# Editing a minibinder against a Burkholderia DUF1488 protein

The starting design is a 94-residue minibinder that rests its first and third helices, and a loop near its N-terminus, against a DUF1488 domain-containing protein from Burkholderia.

Target: MDAAELQPRVAPDGQSITFVLSSSGRNIDCRVAREVLEQHFWVQPDATETRILRAFADGRGRIVAMAERKMLSHGGERVVLTMDDFSNRR

Starting design: SLRLKPNPNQLEDIKMALSRSKKARRKLQELIEAAAQAEPEDEEEVNQLFGKQVNEVLAEAEAEGEEAEGMSEEEIQRRVQEAIDFFNSLLAAQ

Predicted structure:
Amino acid sequence: MDAAELQPRVAPDGQSITFVLSSSGRNIDCRVAREVLEQHFWVQPDATETRILRAFADGRGRIVAMAERKMLSHGGERVVLTMDDFSNRR
Amino acid sequence: SLRLKPNPNQLEDIKMALSRSKKARRKLQELIEAAAQAEPEDEEEVNQLFGKQVNEVLAEAEAEGEEAEGMSEEEIQRRVQEAIDFFNSLLAAQ
Repeated sequence: MDAAELQPRVAPDGQSITFVLSSSGRNIDCRVAREVLEQHFWVQPDATETRILRAFADGRGRIVAMAERKMLSHGGERVVLTMDDFSNRR
Repeated sequence: SLRLKPNPNQLEDIKMALSRSKKARRKLQELIEAAAQAEPEDEEEVNQLFGKQVNEVLAEAEAEGEEAEGMSEEEIQRRVQEAIDFFNSLLAAQ
């Protein structure tokens, strides 16, 4: 079973996508800001929820890798990915 | 004006991938051929195909985590602009 077995969902406020990772027998609640998908995952501005979820699926490897990296550095059971995590600014 | 204009973050992501990874350089060049072979029939198909393929280019560069020998910033910009120009020509043909 893959770590992203559960389908990702757009959060009720429409501003993030939630998903679950399984790591070492634990479920880690994760979310990625919608803005990250719009800015770093090559989806049009104002994309529909269907298109945003497709962009998530197309970029899942990149998203999961970042979530796992952040989980290891923070050690928590919840990961929130933001623009800062994908920014390369000084 | 053009329907799709990559934002600064999207441009930086591609430029960083080309700066770091010979495999990403090859994959970016190949996306033009893949799009031509796919013969997308509408704007949605063009956008989906380009987005999927760019994400694969970026994932390859991130997975390598390696530095390739340098490519000048001018050459990086030229390669990025070629991909953007091709993508926009597909949109104009719809």

Binder residues P6, Q10, I14, F50 and V54 gather around target W42. Helix 1 also hydrogen-bonds to target Q39 and H40, while helix 3 runs past target R54, D58 and R62.

Every structure here is modeled, and every binding outcome is a prediction drawn from such models, not a measurement. Each mutant is made from, and compared with, the best design so far, called the template.

1. Binder N55 hydrogen-bonds to target R62 and the backbone of target F41, while binder E62 forms a salt bridge with that arginine. What is the expected affinity change for N55->L with E62->V? A large decrease. The mutant has no reliable modeled placement. Losing polar bonds is a likely cause, though the two edits cannot be separated.

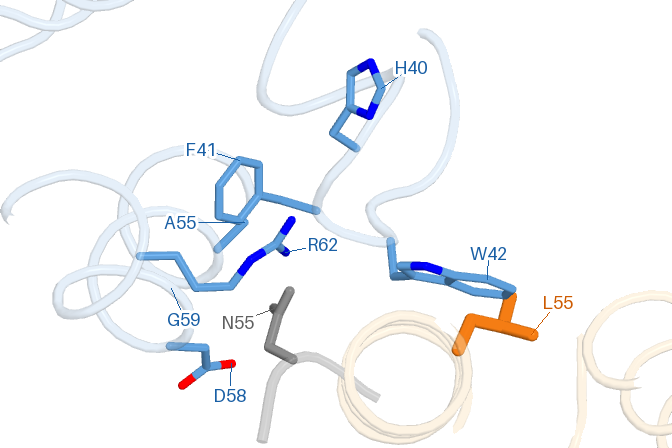
N55->L laid onto the template's pose near target F41 and R62, with the old side chain gray, the new one orange and target residues blue. These views use one predicted model apiece and draw its polar contacts as dashes; some don't hold up in repeat predictions, and the text doesn't count them.

2. In helix 1, N9 hydrogen-bonds to target Q39, and D13 to target H40. Do N9->T and D13->H make a weaker or stronger partner? Far weaker, the prediction says. No convincing pose emerges, perhaps because the new side chains cannot reproduce those bonds.

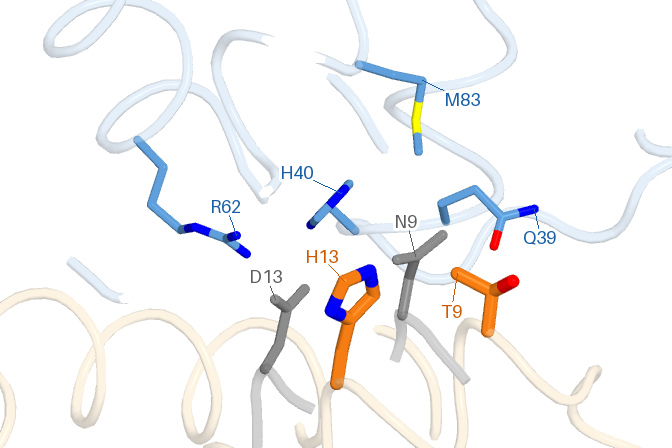
N9->T and D13->H near target Q39, H40 and R62.

3. What is the predicted outcome if the same partners of target Q39 and H40 become N9->T and D13->Y? A large reduction in binding, again without a dependable pose. A ring may fit poorly at binder position 13, but the shared threonine could equally explain both results.

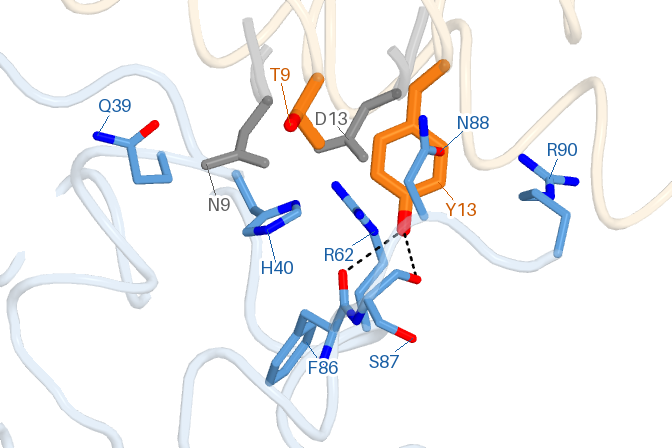
N9->T and D13->Y near target Q39, H40, R62 and N88.

4. Q10, also in helix 1, lies against target W42. Does Q10->V reduce predicted affinity? Yes, sharply, and the binder's placement becomes uncertain. Short, branched valine probably lacks glutamine's reach, and it is less comfortable in a helix.

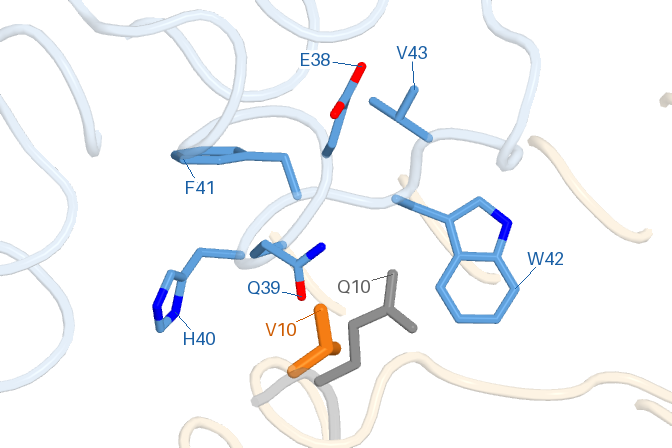
Q10->V beside the target stretch from E38 to V43.

5. A61, in helix 3, has no lasting contact with the target. Suppose A61->M is introduced: what happens to binding? It is predicted to improve greatly, and this mutant becomes the template. The methionine makes no steady contact either, but the interface shifts. Binder D13 and K52 gain salt bridges to target R62 and D58, respectively, and binder N55 bonds to the backbone of target H40. Binder V54 leaves target W42, and binder E62 loses its bridge to target R62. The benefit seems indirect, perhaps through how the helices settle.

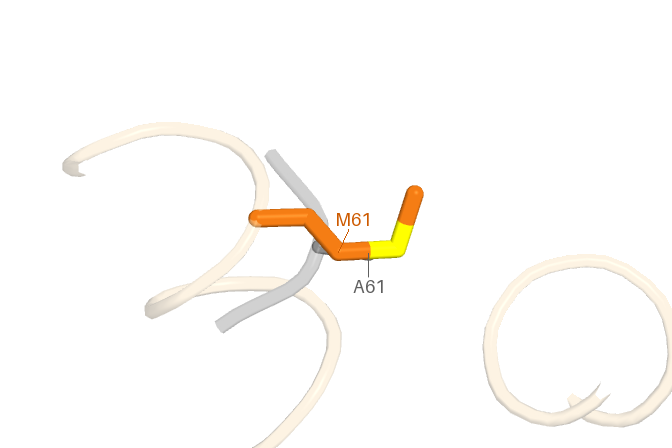
A61->M, with the old binder laid onto the new pose and no target residue close enough to draw.

6. F50, in helix 3, presses against target W42. What affinity change is expected from F50->M? A decrease. Methionine still meets the tryptophan, and binder Q48 gains a hydrogen bond to target R54, but binder K52 loses its bridge to target D58. A rigid phenyl ring may support the tryptophan better than a flexible chain.

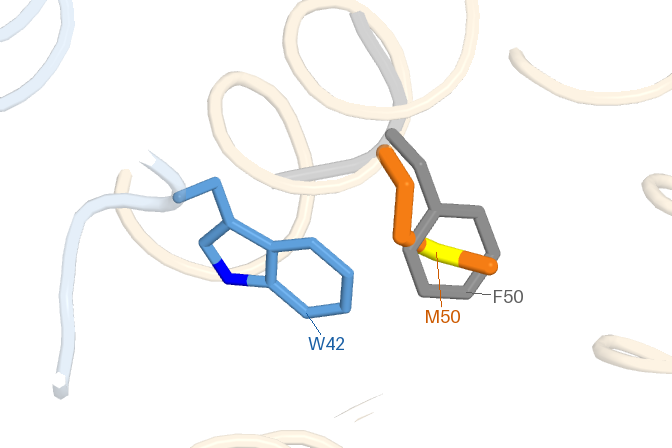
F50->M beside target W42.

7. P8, early in helix 1, has no regular partner on the target. Is the P8->K mutant weaker or stronger? Apparently neither, by prediction, so the template stays. Lysine finds no partner either, which probably explains the indifference.

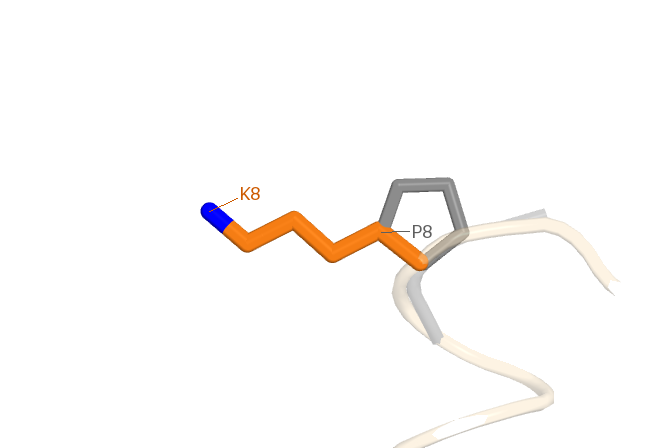
P8->K, with no target residue near enough to show.

8. Binder E62 now touches target A65 and forms salt bridges with target R69 and R90, while G70, in a binder loop, makes no steady contact. What is the outcome of E62->M with G70->E? A predicted improvement, and both edits join the template. M62 lies against target A65 and M66, and binder Q48 trades its hydrogen bond from target R51 to target D58. Since E70 engages nothing, methionine on a nonpolar patch is the likelier explanation, though neither edit is tested alone.

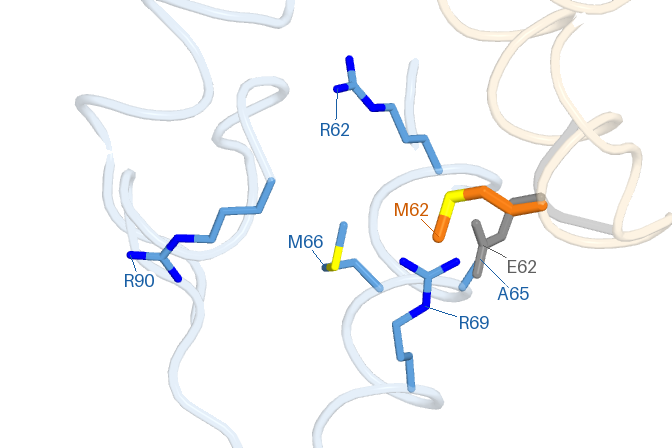
E62->M among target R62, A65, M66, R69 and R90.

9. Binder P6 rests on target W42, which G51 of helix 3 only grazes. Do P6->V and G51->N reduce modeled affinity? Yes, greatly, leaving no trustworthy pose. Valine may loosen the loop, asparagine may crowd the tryptophan, or both.

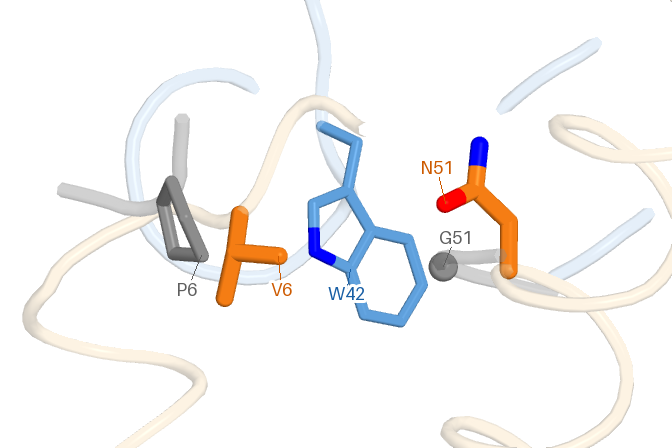
P6->V and G51->N around target W42.

10. L58, in helix 3, leans on target R62. Suppose L58->D puts a negative charge there: what happens to binding? It is expected to weaken severely. The aspartate does form a salt bridge with the arginine, but binder M62 loses target M66. The charge pair apparently cannot repay the loss of leucine's nonpolar packing.

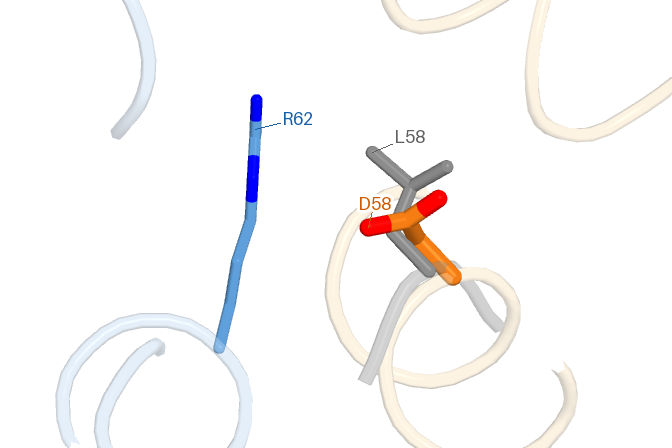
L58->D beside target R62.

11. N7, in the binder's opening loop, now just brushes target E38 and Q39, and binder Q10 meets target W42. What affinity change is expected from N7->T with Q10->F? A large decrease. Both new residues hydrogen-bond to the backbone of target Q39, and F10 touches target H40 and W42. However, binder I14 and E44 lose their packing against target W42 and R51, and binder Q48 its bond to target D58. The ring may be wedging the surfaces apart, although threonine could contribute.

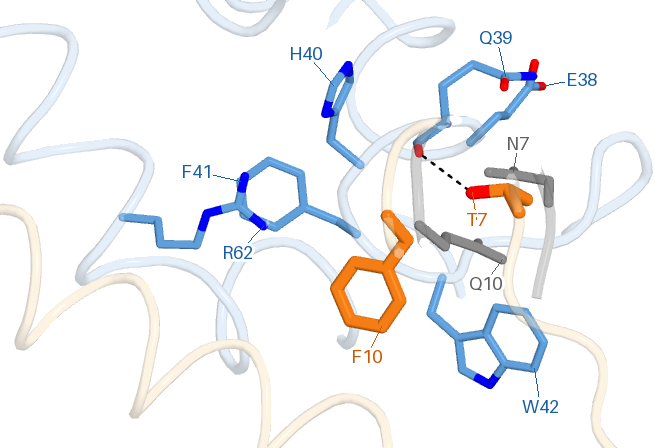
N7->T and Q10->F near target Q39, H40 and W42.

12. Binder G51 has only glancing contact with target W42. Does G51->I make a weaker or stronger partner? Much weaker, the model suggests. Isoleucine reaches the tryptophan, but binder I14 comes off it, and binder E44 and Q48 suffer the same losses as in the previous mutant. Glycine probably leaves room that the interface needs in order to close.

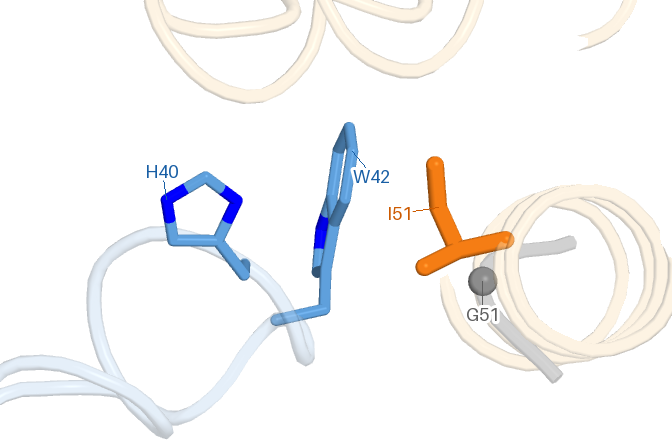
G51->I beside target H40 and W42.

13. L4, in the opening loop, touches target W42, and binder E12 makes a backbone hydrogen bond with target N88. What comes of L4->D with E12->L? A reduction in predicted binding. Neither new residue holds a contact, although binder F87 now meets target W42. Either loss could be responsible, and aspartate is chemically poor cover for an aromatic ring.

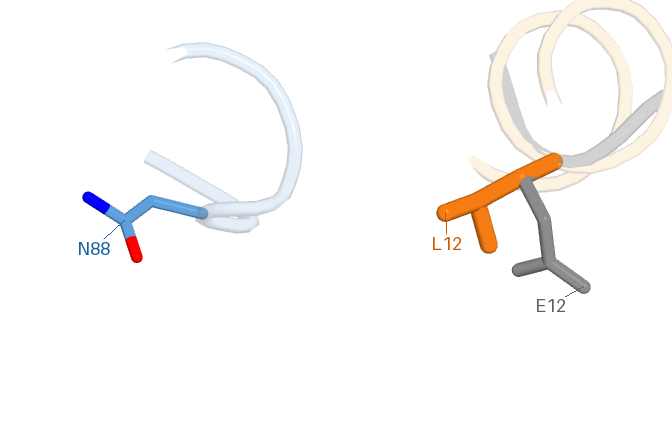
E12->L near target N88.

14. Binder N7 skims target E38 and Q39. Does N7->K reduce computed affinity? No, it stays about the same, and the template is kept. Lysine forms no lasting pair with the glutamate, while binder Q48 switches its bond from target D58 back to target R51. The asparagine seems to contribute little here.

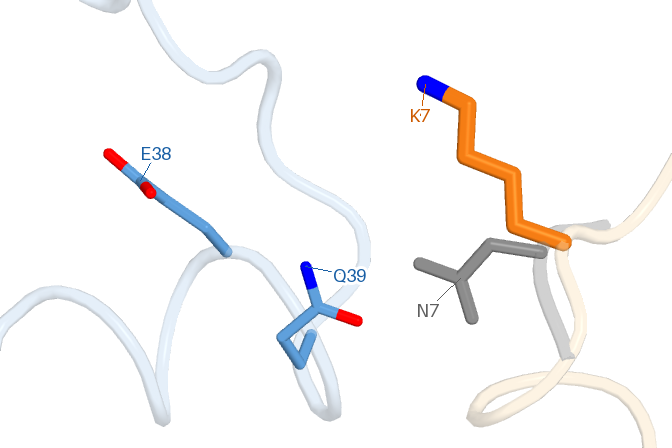
N7->K near target E38 and Q39.

15. Binder L4 and Q10 both lie on target W42. Suppose L4->G and Q10->Y come together: what happens to binding? It is predicted to fall steeply. Tyrosine hydrogen-bonds to the target backbone at E38, W42 and V43, yet G4 makes no steady contact, and binder P6 and N47 leave the tryptophan as binder L2 arrives. A bulky ring, a slacker loop or both may disturb the fit.

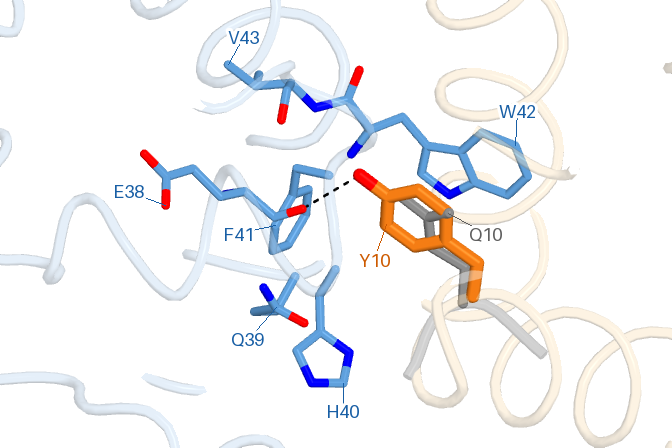
Q10->Y along target E38 through V43.

16. E44, in helix 3, lies against target R51 and forms a salt bridge with it, while binder L4 covers target W42. What is the expected affinity change for L4->M with E44->W? A decrease. Both replacements keep touching their partners, but the salt bridge is gone, and binder Q48 bonds to the backbone of target W42 in place of target D58. The missing charge is a plausible cause, though it is not isolated.

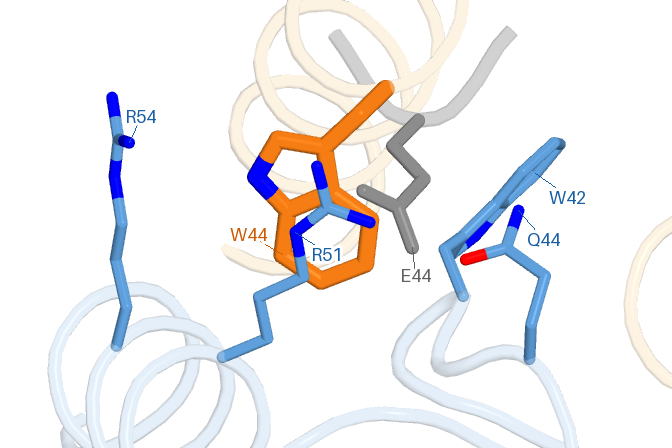
E44->W near target Q44, R51 and R54.

17. Binder N55 touches target F41 and hydrogen-bonds to target R62 and the backbone of target H40. Is the N55->E mutant weaker or stronger? Far weaker in the prediction, with no settled pose. Glutamate, like leucine earlier, lacks asparagine's ability to both donate and accept side-chain hydrogen bonds, which this site probably requires.

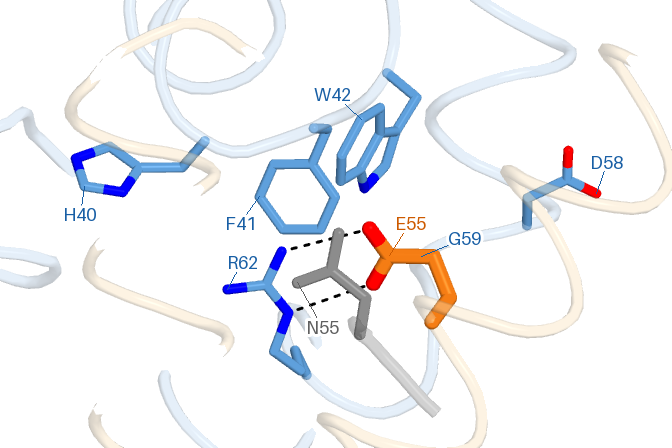
N55->E among target H40, F41, D58 and R62.

18. Binder D13 bonds to target H40 and pairs with target R62, and binder F50 supports target W42. What is the outcome of D13->N with F50->W? A large predicted reduction in binding. N13 keeps only faint contacts, and although W50 meets the target tryptophan, binder L4 and P6 lose it. Lost charge and added bulk may both matter.

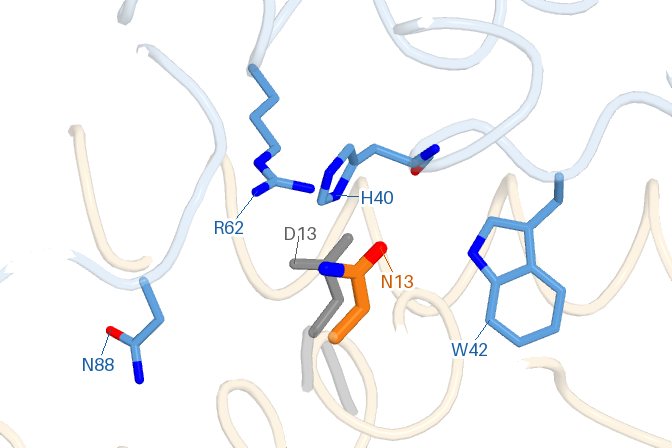
D13->N near target H40, W42 and R62.

19. Binder N7 lightly touches target E38 and Q39, as binder G51 does target W42. Do N7->T and G51->I reduce predicted affinity? Yes, by a wide margin. T7 bonds to the backbone of target Q39 and I51 meets target F41 and W42, but binder P6 and I14 lose the tryptophan. G51->I alone also brings a large drop, so crowding is the likely cause, and threonine does not rescue it.

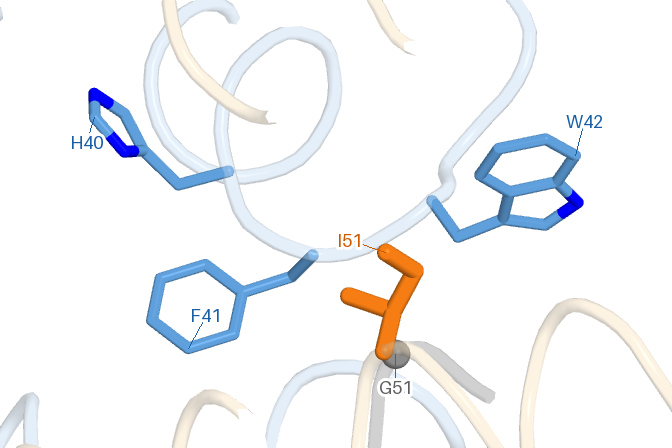
G51->I beside target H40, F41 and W42.

The best design overall is mutant 8, which carries A61->M, E62->M and G70->E. It is predicted to bind far better than the starting design, and its interface is modeled with confidence.

Final design: SLRLKPNPNQLEDIKMALSRSKKARRKLQELIEAAAQAEPEDEEEVNQLFGKQVNEVLAEMMAEGEEAEEMSEEEIQRRVQEAIDFFNSLLAAQ

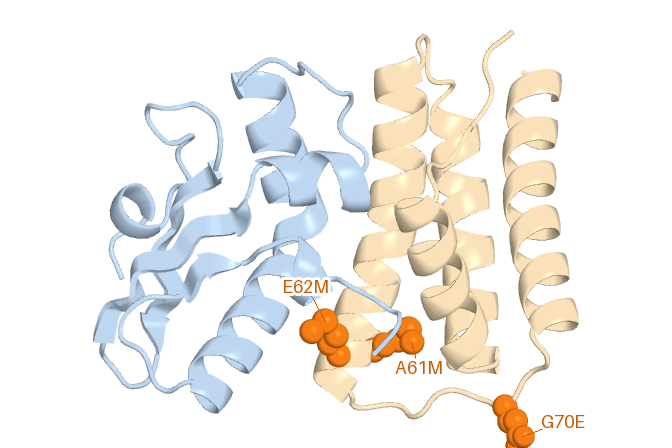
The final complex, with the target pale blue, the binder pale orange and the side chains changed by A61->M, E62->M and G70->E as orange spheres.

So what does this target want from a binder? The predictions favor a close enclosure of target W42 by binder L4, P6, Q10, I14, N47 and F50, with glycine leaving space at position 51. Glutamine is preferred to valine at 10, and phenylalanine to methionine at 50. Alongside, they favor keeping the polar partners: binder N9 for target Q39, binder D13 and especially N55 for target H40 and R62, and binder E44 for target R51. The evidence for positions 4, 6, 9, 13 and 44 comes only from paired edits, and 14 and 47 are untested.

Further along helix 3, the predictions favor nonpolar side chains: leucine at 58 against target R62, methionine at 61 in an apparently indirect role, and probably methionine at 62 on target A65 and M66. They disfavor bulk at binder position 51, acids at 55 or 58 and, less certainly, rings at 10 or 13. Above all, they argue against buying a new contact at the cost of the existing fit around target W42.